The target is a DUF3240 domain-containing protein from the Rhizobium/Agrobacterium group.

Target sequence: MTHLIEILLPVTETFGQAVLGDIRSELTHRFGGVTLHVNAPAEGLWKDGREVETDSIVVVEVMTDEIDRGWWANYRKALEQRFSQEEIVIRASQVERL

Starting binder: SLYNLNYAIGSLMLYTMEAFDEEDYDGIEEAFERVFAMADEVEAQEGVDEAKAAKARKKLEGHYEEFLAAQ

A model of the two together, with the target as the first chain:
Amino acid sequence: MTHLIEILLPVTETFGQAVLGDIRSELTHRFGGVTLHVNAPAEGLWKDGREVETDSIVVVEVMTDEIDRGWWANYRKALEQRFSQEEIVIRASQVERL
Amino acid sequence: SLYNLNYAIGSLMLYTMEAFDEEDYDGIEEAFERVFAMADEVEAQEGVDEAKAAKARKKLEGHYEEFLAAQ
């Protein structure tokens, strides 16, 4: 049974490559791999000339066969401390590896 | 800065998880000493948000107490 773990991280003005590198290293060390979806702040013009700000969110993905709930709870708390956030979202769904 | 202190506390939490399994209690103590010193420096900075700095120290103290209790 494979699980897809998704971590939703808020983007801050200090959020940069060093922070992403730390997260990448931590999760790669424990799980052997990680995928980061970095949504850069997007500035677009609509046909009416309005600029649209896209909320910037980094989604970190890990696939694992088992969920160590104690470890994930502690990792979430560490991330909440690191980013000064009280509710970092970590969610799991079942997936099939093809 | 206060940002750096909160980041260091979070990193310390992850470090202690790994170092505790390796029974490197002296290394953990040294890491706590460094972060407590950083908290002292942040609290001494002019213009710092004193309430947020105190909140960070309280979290750091809580983690240290958990470490002592788990030994």
């Amino acid at each position: 049974m494979t699980h897809l773990i998704e971590i939703l991280l808020p983007v801050t003005e200090t959020f940069g490559q060093a922070v992403l590198g730390d997260i990448r290293s931590e999760l790669t060390h424990r799980f052997g791999g990680v995928t980061l979806h970095v949504n850069a702040p997007a500035e677009g013009l609509w046909k009416d000339g309005r600029e649209v700000e896209t909320d910037s969110i980094v989604v970190v993905e890990v696939m694992t066969d088992e969920i160590d709930r104690g470890w994930w709870a502690n990792y979430r708390k560490a991330l909440e401390q690191r980013f000064s956030q009280e509710e970092i979202v970590i969610r799991a769904s079942q997936v099939e590896r093809l | 800065s206060l940002y750096n202190l909160n980041y260091a506390i979070g990193s310390l939490m992850l470090y202690t998880m790994e170092a505790f399994d390796e029974e490197d209690y002296d290394g953990i103590e040294e890491a706590f000493e460094r972060v407590f010193a950083m908290a002292d420096e942040v609290e001494a900075q002019e213009g710092v948000d004193e309430a947020k700095a105190a909140k960070a120290r309280k979290k750091l103290e809580g983690h240290y107490e958990e470490f002592l209790a788990a030994q």

Every structure and outcome here is a model's prediction, not an experimental measurement.

Q: The binder's Ile9 rests against target Gln81, its Glu18 grazes target His29, and its Phe67 has no regular contact. What do isoleucine 9 to glutamine, glutamate 18 to methionine and phenylalanine 67 to tyrosine do to affinity?

A: They raise predicted affinity, and this mutant becomes the working design. Gln9 adds a hydrogen bond to target Gln81, as suits two amides. Binder Met17, Asp21 and Glu22 also gain contacts with target Tyr75, Arg30 and His29, respectively. No replacement can take the credit alone.

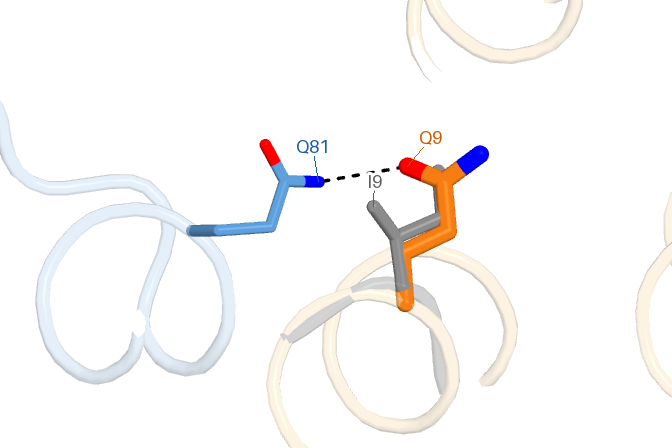
Isoleucine 9 to glutamine beside target Gln81, with the old side chain gray, the new one orange and the target blue. These views use one predicted model apiece and draw its polar contacts as dashes; the text goes by what most predictions agree on, which may be fewer bonds.

Q: Binder Asp21 forms a salt bridge with target Arg30, and binder Glu22 hydrogen-bonds to target His29. With aspartate 21 to histidine and glutamate 22 to aspartate, is binding expected to hold, rise or fall?

A: It is likely to hold, and the working design stays. The shorter acid still reaches target His29, while the salt bridge and binder Gln9's hydrogen bond disappear. Neither seems essential here.

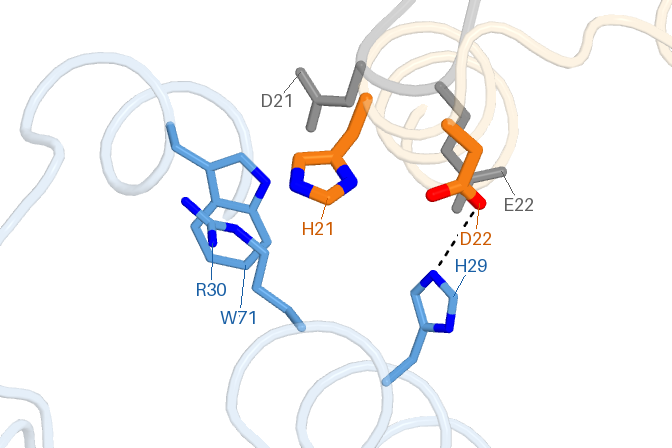
Aspartate 21 to histidine and glutamate 22 to aspartate, with target His29, Arg30 and Trp71.

Q: Arg34, in the binder's second helix, makes no lasting target contact. Would arginine 34 to lysine disrupt binding?

A: No, predicted binding looks undisturbed, and we keep arginine. Lysine preserves the charge and likewise finds no partner, although binder Gln9 loses its hydrogen bond.

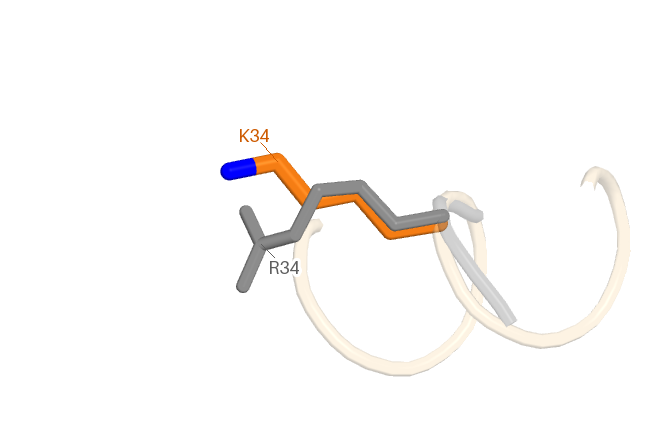
Arginine 34 to lysine, with no target residue close enough to draw.

Q: Binder Ser11 hydrogen-bonds to target Arg82, Met13 lies against target Lys77, Ala78 and Gln81, and Asp21 pairs with target Arg30. Would serine 11 to tyrosine, methionine 13 to phenylalanine and aspartate 21 to histidine improve the binder?

A: Probably not; it looks worse, and the model cannot place it reliably. His21 was tolerated earlier, so suspicion falls on the aromatic rings, which may crowd the target's helix.

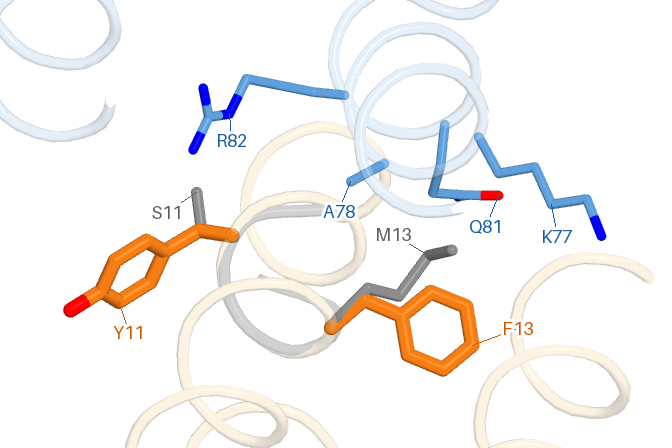
Methionine 13 to phenylalanine and serine 11 to tyrosine, laid onto the earlier pose, with target Lys77, Ala78, Gln81 and Arg82.

Q: Binder Tyr7 contacts target Val19 and Arg82 and hydrogen-bonds to target Asp22. Binder Glu22 bonds to target His29, and binder Lys59 brushes target Gln81. Does combining tyrosine 7 to methionine, glutamate 22 to lysine and lysine 59 to alanine bind better or worse?

A: Far worse, the model predicts, with no trustworthy arrangement of the complex. Methionine lacks tyrosine's ring and hydroxyl, and lysine puts positive charge near target Arg30. Either could contribute.

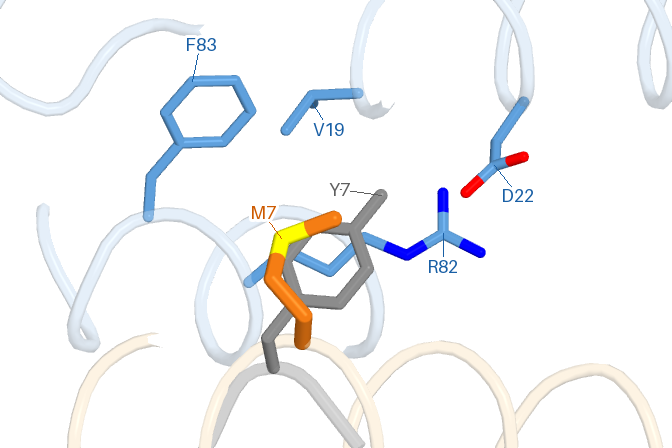
Tyrosine 7 to methionine, with target Val19, Asp22, Arg82 and Phe83.

Q: Neither Glu23, in a binder loop, nor Ile28, in the following helix, regularly touches the target. What do glutamate 23 to glycine and isoleucine 28 to methionine do to affinity?

A: They raise it in the prediction, and both are carried forward. Neither touches the target, but binder Tyr3 and Tyr15 gain hydrogen bonds to target Asp22 and Arg82, and binder Met18 meets target Glu26. Binder Gln9's hydrogen bond and Met17's contact with target Tyr75 lapse. A more flexible loop or a repacked core may reseat the helices.

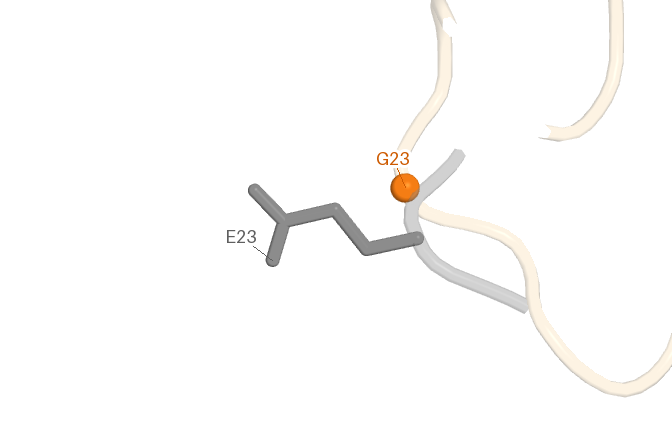
Glutamate 23 to glycine, with no target residue in drawing range.

Q: Binder Gln9 now simply rests on target Gln81, and binder Ala31 has no stable contact. Should glutamine 9 to lysine plus alanine 31 to isoleucine keep, gain or lose binding?

A: It is likely to lose a great deal. Lys9 still touches target Gln81, and binder Glu22 even gains a salt bridge to target Arg30, so the contacts don't explain the drop.

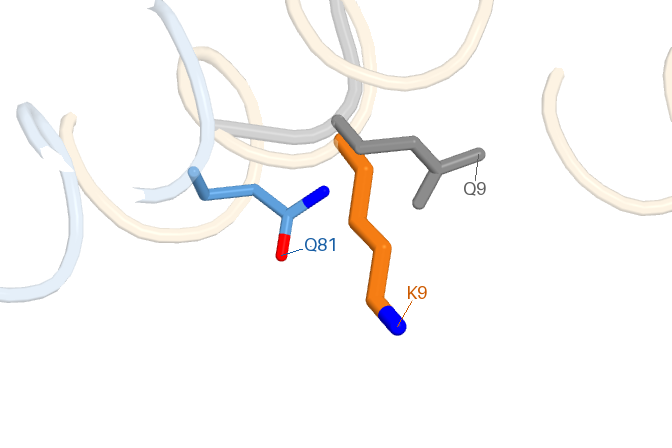
Glutamine 9 to lysine beside target Gln81.

Q: Ala56, in the binder's third helix, has no consistent target contact. Would alanine 56 to leucine disrupt binding?

A: No, it enhances predicted binding and joins the working design. Leucine makes no contact either, but binder Gln9 regains its hydrogen bond and binder Tyr15 bonds to target Glu26. Binder Asp21 and Glu22 let go of target Arg30 and His29. The larger side chain may act by firming up the binder's own packing.

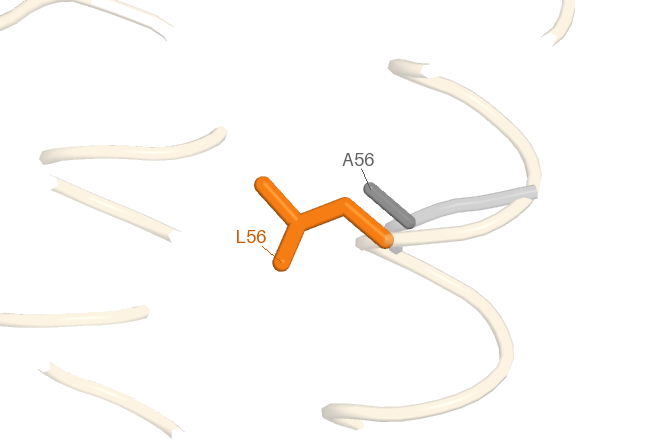
Alanine 56 to leucine, with the old binder laid onto the new pose and no target residue nearby.

Q: Binder Arg34 now forms a salt bridge with target Asp22. Would arginine 34 to lysine make this binder better?

A: Probably, yes, and lysine is carried forward. It keeps the salt bridge, perhaps with a better fit. The same replacement was neutral when this position had no partner, so its value appears to depend on context.

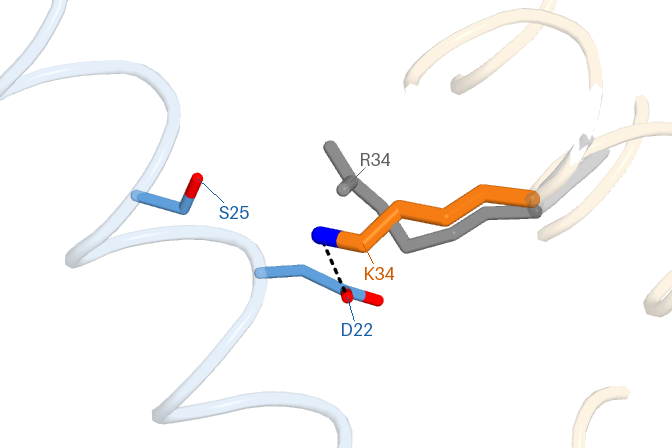
Arginine 34 to lysine, with target Asp22 and Ser25.

Q: Binder Gln9 bonds to target Gln81, Met28 has no regular contact, and Lys34 pairs with target Asp22. Is binding better or worse with glutamine 9 to isoleucine, methionine 28 to isoleucine and lysine 34 to arginine?

A: Predicted binding drops sharply. The binder shifts, losing the hydrogen bond at 9, the salt bridge at 34, and contacts made by its Tyr3, Tyr7 and Tyr15. Older contacts through binder Met17, Asp21 and Glu22 return but apparently cannot compensate.

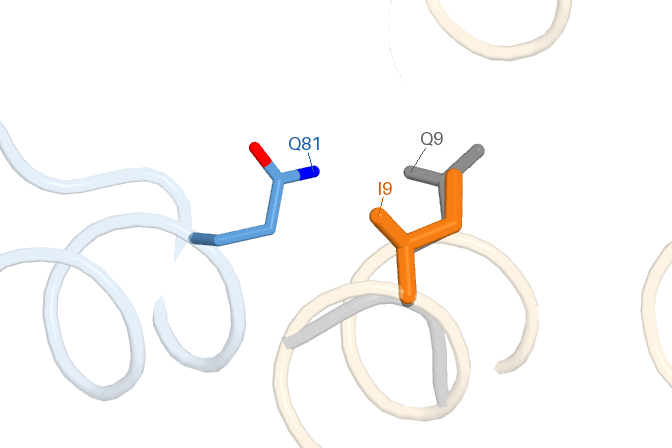
Glutamine 9 to isoleucine beside target Gln81.

Q: Binder Glu22 now forms a salt bridge with target Arg30 and both touches and hydrogen-bonds to target Trp71. What does glutamate 22 to leucine do to affinity?

A: It greatly reduces predicted affinity. Leucine holds neither partner, and binder Tyr7 leaves target Phe83. With aspartate tolerated earlier, an acid seems to be what this position needs.

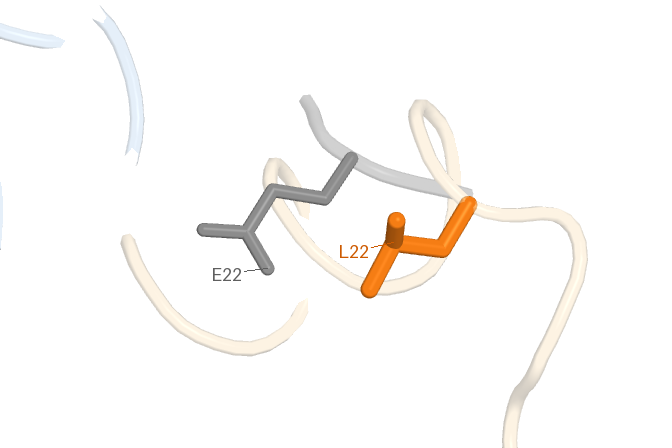
Glutamate 22 to leucine, with the old binder laid onto the new pose and no target residue in range.

Q: Asn4, in the binder's opening loop, only skims target Thr14 and Arg82. Is asparagine 4 to threonine expected to keep, gain or lose binding?

A: It is likely to lose heavily. The binder moves, and although its Lys59 bonds to target Gln81, its Tyr3 and Gln9 lose hydrogen bonds and Tyr7 slips off target Phe83. Asparagine may shape the entry into the first helix in a way branched threonine cannot.

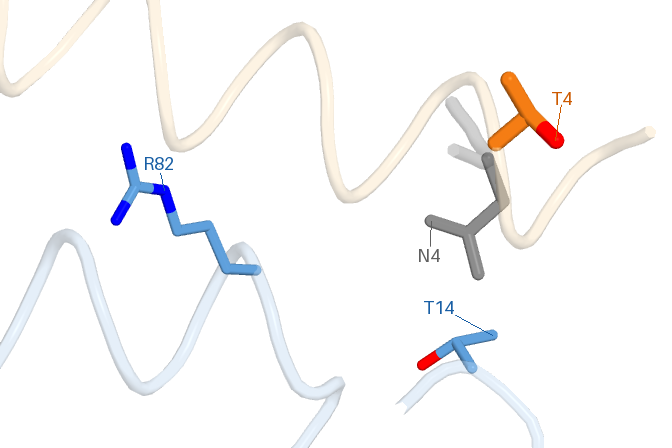
Asparagine 4 to threonine, with target Thr14 and Arg82.

Q: Binder Leu2 makes glancing contact with target Thr14. Would leucine 2 to glutamate disrupt binding?

A: No, predicted binding is about the same, and leucine stays. Glutamate touches target Gly16 and Ala18 and hydrogen-bonds to the latter's backbone. Added contacts at a probably mobile chain end may be worth little.

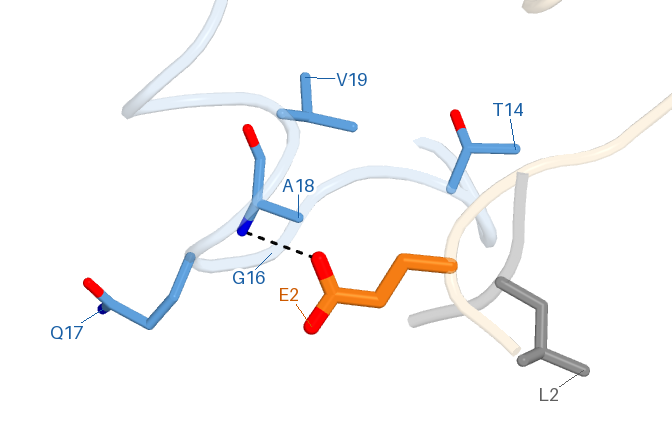
Leucine 2 to glutamate, with target Thr14, Gly16, Gln17, Ala18 and Val19.

Q: Binder Met18 lightly touches target His29. Would methionine 18 to leucine make the binder better?

A: Probably not; it looks worse. Leucine grazes target Trp71 instead, while binder Glu22 loses its hydrogen bond to that tryptophan and sits near target Asp68. The two acids likely repel.

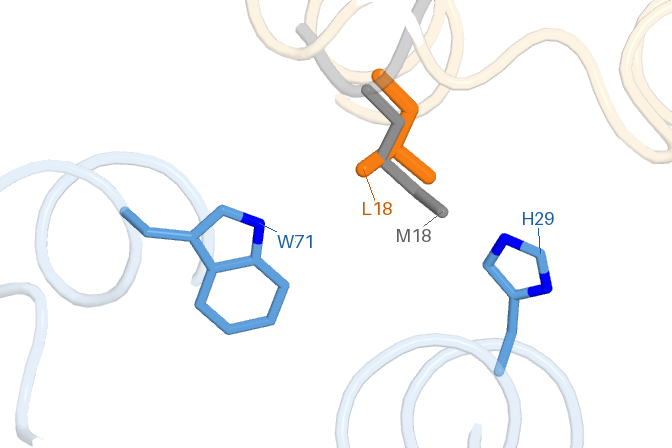
Methionine 18 to leucine, with target His29 and Trp71.

Q: Binder Asn6 hydrogen-bonds to target Gln81 and Ser84, Gln9 bonds to target Gln81, and Met17 lies against target Trp71 and Asn74. Do asparagine 6 to aspartate, glutamine 9 to isoleucine and methionine 17 to glutamine bind better or worse?

A: Much worse in the prediction, which settles on no convincing complex. Two hydrogen-bond donors go, and a greasy contact turns polar, but the effects cannot be separated.

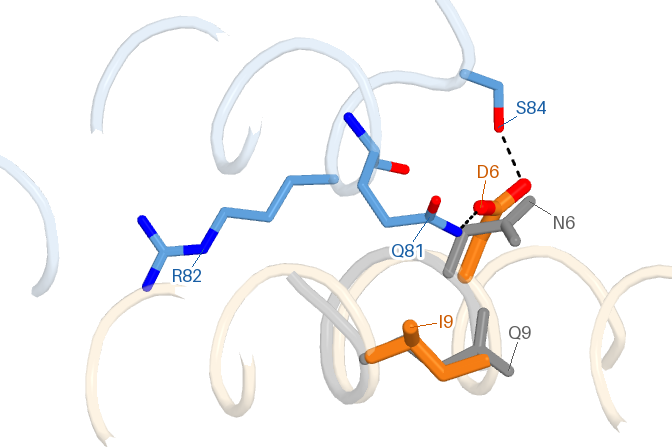
Asparagine 6 to aspartate and glutamine 9 to isoleucine, with target Gln81, Arg82 and Ser84.

Q: Binder Asp26, in a loop, has a backbone hydrogen bond with target His29. What does aspartate 26 to threonine do to affinity?

A: It cuts predicted affinity steeply. That bond vanishes and the binder shifts. Its Tyr3 trades target Asp22 for Thr14, and its Tyr7 and Tyr15 lose contacts. Aspartate may hold the loop in the shape the bond requires.

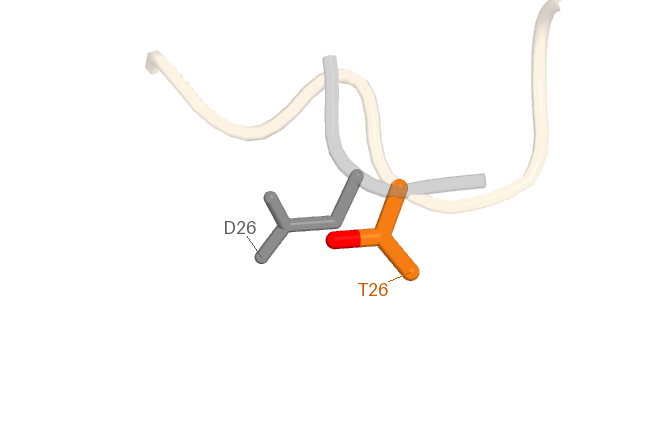
Aspartate 26 to threonine, with the old binder laid onto the new pose and no target residue close by.

Q: Binder Gln9 rests on target Gln81 and hydrogen-bonds to it. Should glutamine 9 to aspartate keep, gain or lose binding?

A: It is likely to lose binding. Both contacts survive, so they don't explain the result. Aspartate's charge, or its poorer fit in a helix, may be responsible.

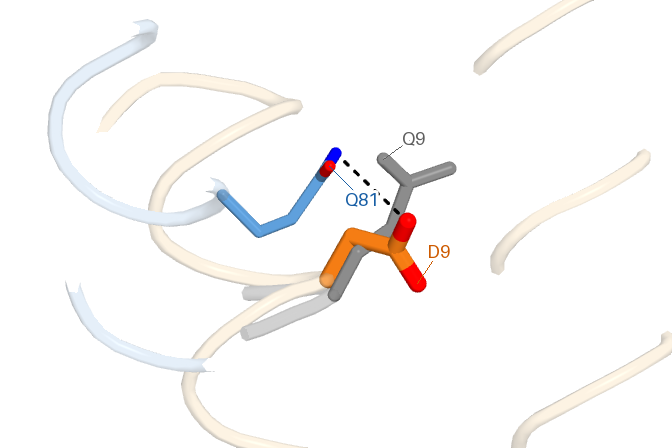
Glutamine 9 to aspartate beside target Gln81.

Q: Binder Asn6 bridges target Gln81 and Ser84 with hydrogen bonds. Would asparagine 6 to serine disrupt binding?

A: Yes, severely, according to the model. Serine keeps both partners and adds a bond to the target Gln81 backbone, but the binder shifts. Its Tyr3 again swaps target Asp22 for Thr14, Tyr7 leaves target Phe83, and Gln9 loses its hydrogen bond. The shorter side chain may pull the helix out of position.

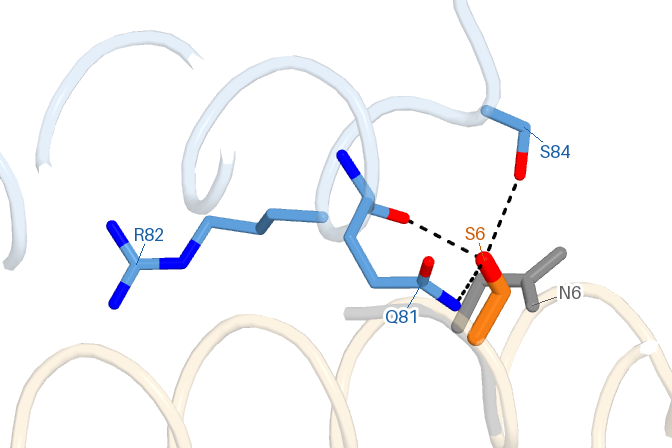
Asparagine 6 to serine, with target Gln81, Arg82 and Ser84.

The best design overall carries Gln9, Met18, Gly23, Met28, Lys34, Leu56 and Tyr67. It is predicted to bind far better than the start, with a confidently modelled interface.

Final binder: SLYNLNYAQGSLMLYTMMAFDEGDYDGMEEAFEKVFAMADEVEAQEGVDEAKAAKLRKKLEGHYEEYLAAQ

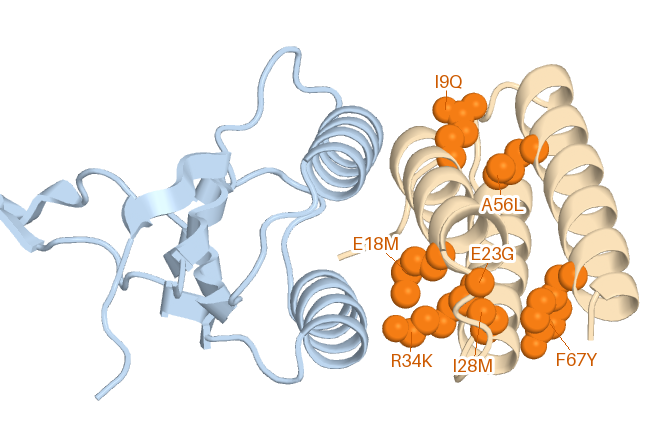
The final complex, target pale blue and binder pale orange, with side chains that differ from the start as orange spheres.

The predictions favor a binder whose first helix carries most of the interface. They favor neutral amides at binder positions 6 and 9 for target Gln81, and tyrosines at 3 and 7 for target Asp22, with Tyr7 also covering target Val19, Arg82 and Phe83. Binder Ser11 and Tyr15 hydrogen-bond to target Arg82, while binder Met13, Leu14 and Met17 supply nonpolar surface along the target's helices. An acid at binder 22 suits target Arg30 and Trp71, lysine at 34 suits target Asp22, and binder Asp24 and Asp26 hold target His29.

The predictions also favor keeping binder Asn4, Met18 and Leu56, despite little direct contact. They argue against charge at 9, serine at 6, threonine at 4 or 26 and losing the acid at 22, and, less certainly, against adding aromatic rings at 11 and 13 together.